Engineer: The target is the ApaG domain of human F-box only protein 3: VATTGDITVSVSTSFLPELSSVHPPHYFFTYRIRIEMSKDALPEKACQLDSRYWRITNAKGDVEEVQGPGVVGEFPIISPGRVYEYTSCTTFSTTSGYMEGYYTFHFLYFKDKIFNVAIPRFHMACPTFRV

The starting nanobody is: QVQLVESGGGLVQPGGSLRLSCAASGFSFDSDEVYGMGWFRQAPGQGLEAVAAIRRIGGSLYYADSVKGRFTISRDNSKNTLYLQMNSLRAEDTAVYYCAAYIREKYSPLLYTPYWGQGTLVTVSS

This is the structural model for those sequences.
């Protein structure tokens, strides 16, 4: 969980053995992101997500960076009291890894004002191989 | 616009058979962008359970232990359709069955978006 100004980002994860492989090693995870603006935020704080940045690191220290528009093909508007959730998936060649990054937003009523919202580092590990 | 549409559900007696279909549009099942595809089910009052999957990596099929030997996943690329052949059906197979596909995001080799159909009901009852 991380809060940037009036926006809170929460993450939950799950391992998908049905899509994972040991030979070759390819471990598949879902992550569910919850983006919420405080109901007490001023109406002028309404904003729209423009892009995301990810830094994805496996247990060997290999890093992949992702920069792209929107999330899951969408550009959600976040306003006071709004909760937006989406699910996406990642893969690692190792039994564990982590992701971190930020979303870039602009204010709806001040469109040249751009700001970043942190995505807290979250770890993923395969339960059957944690030993 | 990715779309998955399930069909073939219905009422069947224990020991019977059904074949579920999942027609895909907006993408091709044989595309290298598709990491995997499969069938999931949700029984009344239960969570979602993976039933069977085709995985691009490793070239292998997945089956839940509860369905091994009774269910067969397959696909027909010319019809862009995923199938689940269900034989020797049991009352505990009663559930809504969902088709899913995991498609690579445009800007990353590591990220995939899950797409789901709306489900088809299978009822196994005397």

Analyst: Every structure and effect on binding described here comes from computation rather than experiment.

Engineer: Numbering each chain sequentially, the first mutant is Tyr102Ile+Tyr107Met+Leu111Met, in the binder's CDR3. Tyr102 rests on target Leu16, Leu19, Phe28 and Cys89, Tyr107 on target Gly68 and Pro69, and Leu111 on target Ile56, Val66 and Thr90. True or false: it binds about as well as the starting design?

Analyst: False; predicted binding is far worse, so the starting design remains the current lead. Ile102 keeps only target Phe28, Met107 hardly reaches the surface, and Met111 trades target Thr90 for Trp54. Losing the broad ring at 102 may matter, but no replacement is isolated.

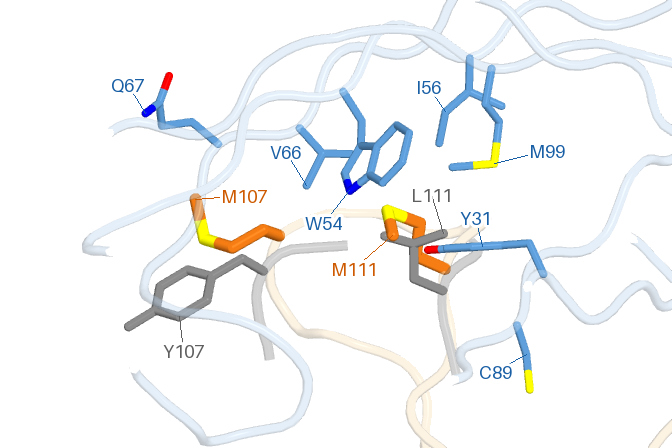
Binder Leu111Met and Tyr107Met near target Trp54, Ile56 and Val66, with old side chains gray, new ones orange and target residues blue. The close-ups each come from a single predicted structure, whose polar contacts are dashed; only those that persist from model to model count as bonds in the text.

Engineer: Binder Glu105, in CDR3, forms a salt bridge with target Arg52 and a hydrogen bond with target Ser88. What does Glu105Gln do to binding?

Analyst: Positive, slightly, in the prediction, and this becomes the current lead. Gln105 hydrogen-bonds to both partners, suggesting that a neutral polar group is enough here.

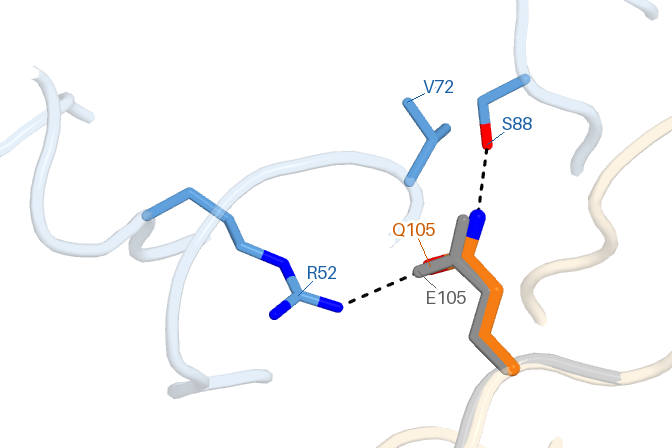
Binder Glu105Gln beside target Arg52, Val72 and Ser88.

Engineer: Binder Tyr35, in CDR1, touches target Leu19, Phe28 and Thr91 and hydrogen-bonds to that leucine's backbone. Does Tyr35Phe make the association less stable?

Analyst: No, modelled stability is about the same, and the current lead stays. Phe35 loses the hydrogen bond but lies against target Leu19, His26 and Phe28, so the ring probably matters more than the hydroxyl.

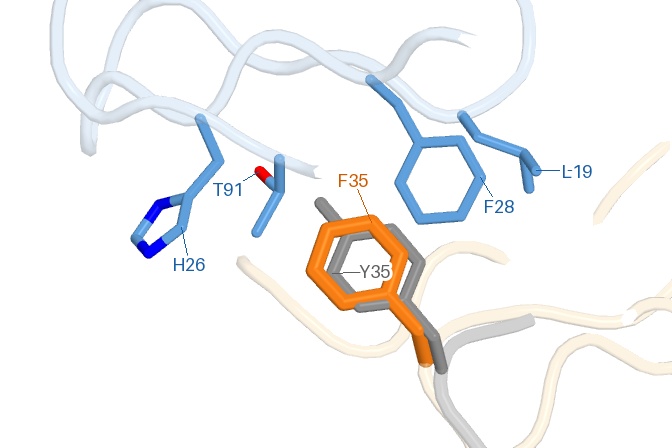
Binder Tyr35Phe among target Leu19, His26, Phe28 and Thr91.

Engineer: Binder Gly58, in CDR2, has no steady contact, while Tyr102 covers the target's Leu19 and Phe28 patch and Leu111 its Ile56 and Val66 patch. Is Gly58Tyr+Tyr102Val+Leu111Tyr a downgrade?

Analyst: Yes, a large predicted downgrade, and it is dropped. The mutant cannot be placed reliably on the target, so there are no contacts to explain why.

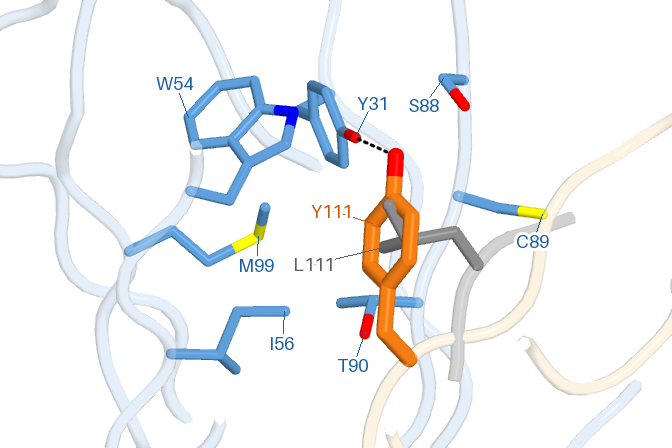
Binder Leu111Tyr with target Trp54, Ile56, Thr90 and Met99.

Engineer: Binder Ile57, in CDR2, touches target Pro24 and His26, and Ser108, in CDR3, touches target Val66. Ile57Val+Ser108Ala and the current lead bind about equally: true or false?

Analyst: False; the mutant is predicted to bind slightly better, and both replacements are kept. Val57 retains target His26, Ala108 retains target Val66, and binder Leu110 gains a backbone hydrogen bond to target Thr90, although some packing elsewhere is lost. Alanine may suit its nonpolar neighbour better, but either replacement could be responsible.

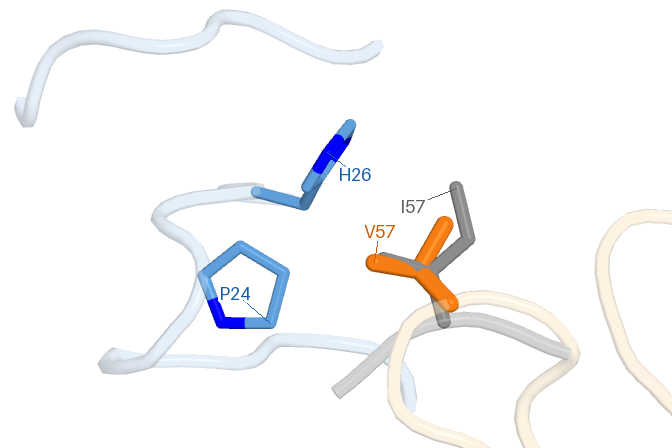
Binder Ile57Val next to target Pro24 and His26.

Engineer: Next is Arg55Thr+Pro109Arg+Tyr112Phe. Binder Arg55, in CDR2, contacts target Glu18, Leu19 and the Ser20 backbone. In CDR3, Pro109 touches target Glu64, while Tyr112 touches target Phe28 and hydrogen-bonds through its backbone to target Ser88 and Cys89. What is the effect on binding?

Analyst: Positive, as computed, making this the current lead. Thr55 keeps only target Leu19, Arg109 adds a salt bridge to target Glu64, and Phe112 preserves the tyrosine's contacts. The charge pairing plausibly helps, though the gain belongs to the set.

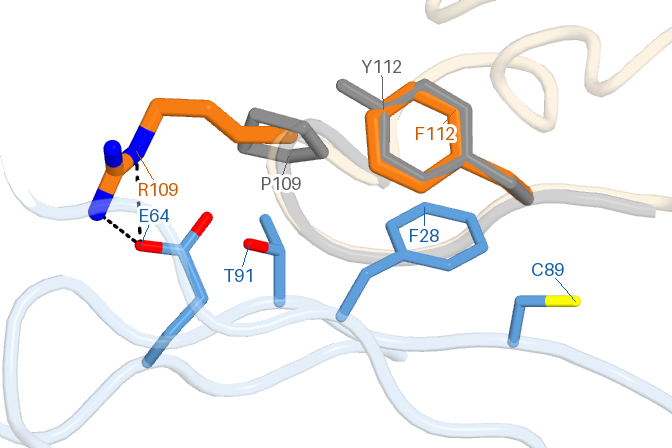
Binder Tyr112Phe and Pro109Arg with target Phe28, Glu64, Cys89 and Thr91.

Engineer: Binder Thr55 now leans on target Leu19. Does Thr55Gly destabilize the complex?

Analyst: No, predicted stability hardly changes, and Thr55 stays. Gly55 only grazes target Leu19, while binder Tyr35 shifts its hydrogen bond from that residue to target Thr91. The threonine side chain seems to contribute little, or the shift compensates.

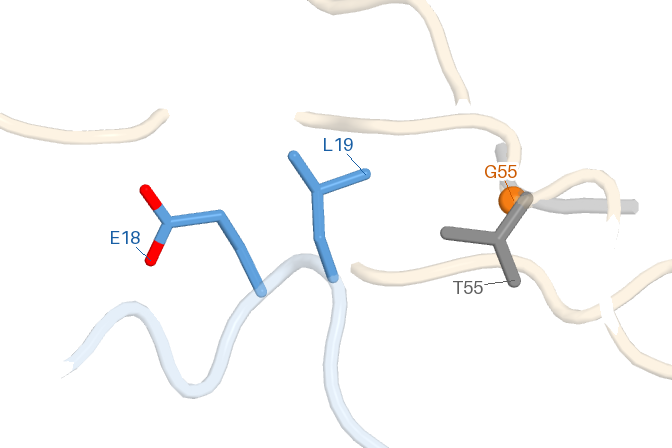
Binder Thr55Gly beside target Glu18 and Leu19.

Engineer: Binder Tyr62, in CDR2, lies against target Glu18, and Arg109 pairs with target Glu64. Should Tyr62Asn+Arg109His count as a downgrade?

Analyst: No, it is predicted to be a lateral move, and the current lead stands. Asn62 still touches target Glu18 and hydrogen-bonds to its backbone. His109 has a backbone hydrogen bond to target Glu64 in place of the salt bridge, which suggests that bridge is replaceable.

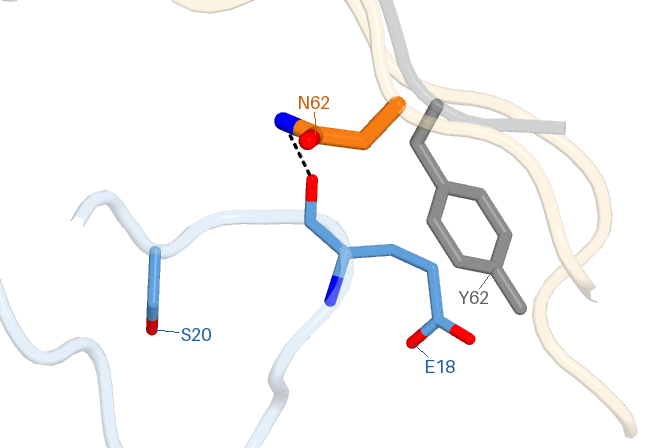
Binder Tyr62Asn near target Glu18 and Ser20.

Engineer: Binder Gln105 hydrogen-bonds to target Arg52 and Ser88, and Leu111 sits on target Ile56, Val66 and Thr90. True or false: Gln105Thr+Leu111Met binds about as well as the current lead?

Analyst: True, as modelled, and neither replacement is kept. Thr105 scarcely reaches the old partners, but binder Lys106 gains a backbone hydrogen bond to target Arg52. Met111 covers target Trp54, Ile56 and Val66, so this hydrophobic patch appears to accept another aliphatic side chain.

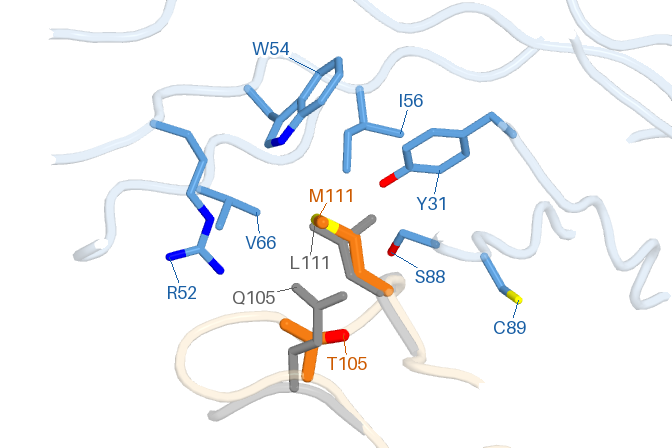
Binder Leu111Met and Gln105Thr with target Arg52, Trp54, Ile56, Val66 and Ser88.

Engineer: Binder Val57 touches target His26, and Ala108 touches target Val66. How does Val57Leu+Ala108Val affect binding?

Analyst: Negatively, by prediction, so the current lead stays. Leu57 meets target Pro24 instead of His26, and Val108 remains on target Val66. Both side chains grow, and one or both may fit less comfortably, though the contacts do not settle it.

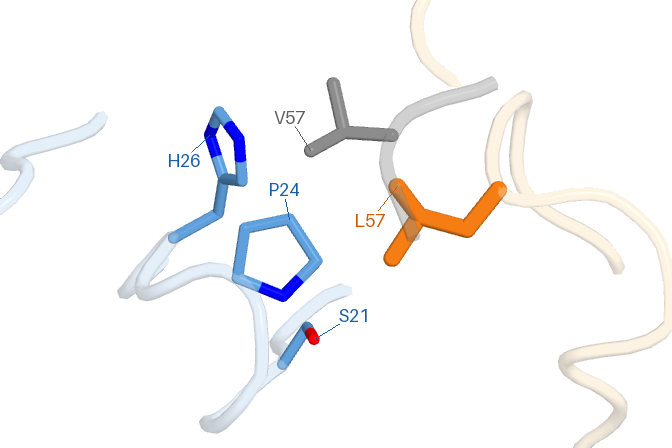
Binder Val57Leu near target Ser21, Pro24 and His26.

Engineer: Binder Tyr102 rests on target Leu19, Phe28 and Cys89. Leu110, also in CDR3, touches target Glu64 and makes backbone hydrogen bonds to target Thr90 and Thr91. Does Tyr102Phe+Leu110Ser make the association less stable?

Analyst: No, it is predicted to become slightly more stable, and this is now the current lead. Phe102 keeps the same packing. Ser110 keeps the backbone bonds and adds hydrogen bonding to target Glu64, while binder Arg109 loses its salt bridge. A hydroxyl may suit that acidic neighbour better than leucine does, though the two replacements are not separated.

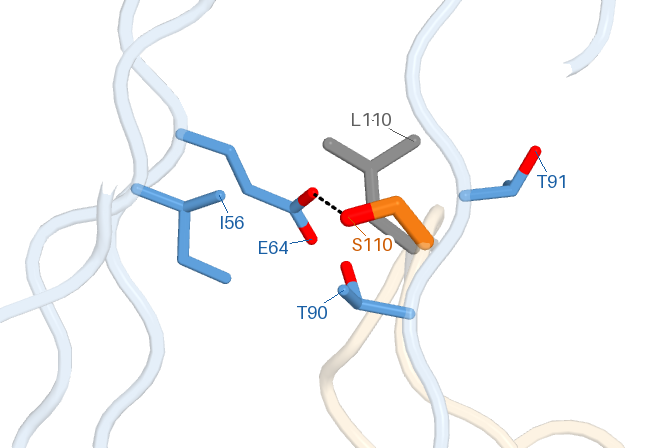
Binder Leu110Ser among target Ile56, Glu64, Thr90 and Thr91.

Engineer: Binder Tyr35 contacts target Leu19 and Phe28, Val57 contacts target Pro24 and His26, and Pro114, in CDR3, contacts target Thr87 and Cys89. Is Tyr35Val+Val57Ala+Pro114Ser a step down?

Analyst: Yes, a large one in the prediction, and it is discarded. Val35 loses target Leu19, Ala57 loses target Pro24, and Ser114 only brushes the proline's partners. Binder Phe102 also comes off target Phe28 and Cys89, so shrinking these side chains together probably loosens the wider hydrophobic cluster.

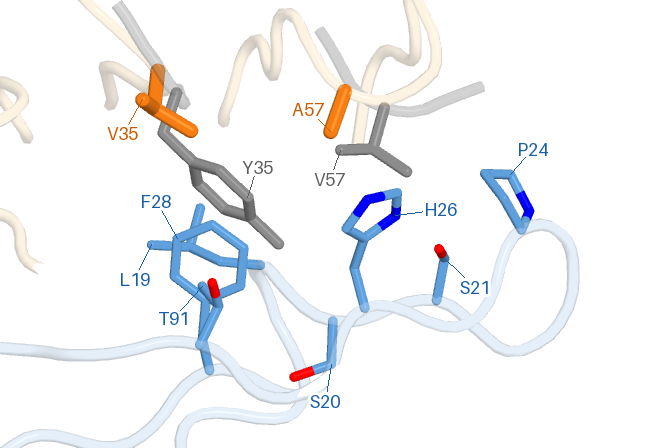
Binder Tyr35Val and Val57Ala with target Leu19, Pro24, His26 and Phe28.

Engineer: Binder Ala53, in CDR2, makes only glancing contact with target Glu18 and Leu19. Ala53Tyr leaves binding about equal: true or false?

Analyst: False; computed binding is far worse, and Ala53 stays. Tyr53 reaches target Leu19, but binder Val57 loses target Pro24 and binder Thr113 loses target Val72. The likely reading is that the ring lacks room and displaces the binder.

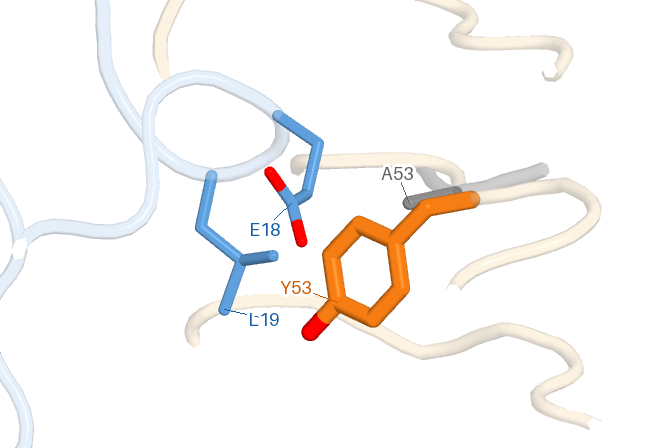
Binder Ala53Tyr beside target Glu18 and Leu19.

Engineer: Binder Thr55 touches target Leu19, Tyr62 touches target Glu18, and Phe112 touches target Thr91, with backbone bonds to target Ser88 and Cys89. What is the effect of Thr55Trp+Tyr62Lys+Phe112Tyr?

Analyst: Negative for predicted binding, so the current lead holds. Trp55 lies on target Pro24 and His26, which binder Val57 loses. Lys62 adds a hydrogen bond to the target's Ser20 backbone, and Tyr112 adds contact with target Phe28. Tryptophan may crowd out the valine, but the other replacements could contribute.

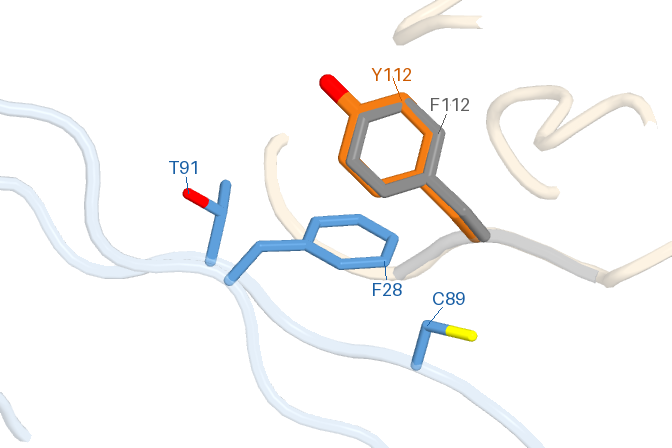
Binder Phe112Tyr near target Phe28, Cys89 and Thr91.

Engineer: Which design comes out best overall?

Analyst: The one carrying Arg55Thr+Ile57Val+Tyr102Phe+Glu105Gln+Ser108Ala+Pro109Arg+Leu110Ser+Tyr112Phe. It is predicted to bind far better than the start, with a confidently modelled interface.

Its sequence is: QVQLVESGGGLVQPGGSLRLSCAASGFSFDSDEVYGMGWFRQAPGQGLEAVAAITRVGGSLYYADSVKGRFTISRDNSKNTLYLQMNSLRAEDTAVYYCAAFIRQKYARSLFTPYWGQGTLVTVSS

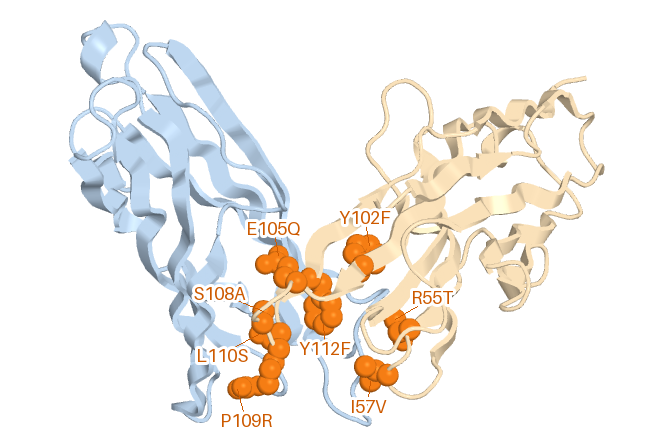
The final complex, with the target pale blue, the binder pale orange and side chains that differ from the start as orange spheres.

Engineer: What does this target want from a binder?

Analyst: The predictions favor a CDR3 whose backbone at 110 and 112 pairs with the target strand from Ser88 to Thr91, flanked by hydrophobic packing. That means aromatic rings at binder 35 and 102 over target Leu19 and Phe28, leucine or perhaps methionine at 111 against target Ile56 and Val66, and proline retained at 114. They also favor glutamine at binder 105 beside target Arg52, and hydrogen-bonding residues at 109 and 110 beside target Glu64, with no salt bridge required.

Modest size is favored at binder 53, 55, 57 and 108. The clearest thing to avoid is a bulky ring at 53. Tryptophan at 55, enlarging 57 and 108, and removing the rings at 35 or 102 also look unfavorable, though those inferences rest on combined replacements.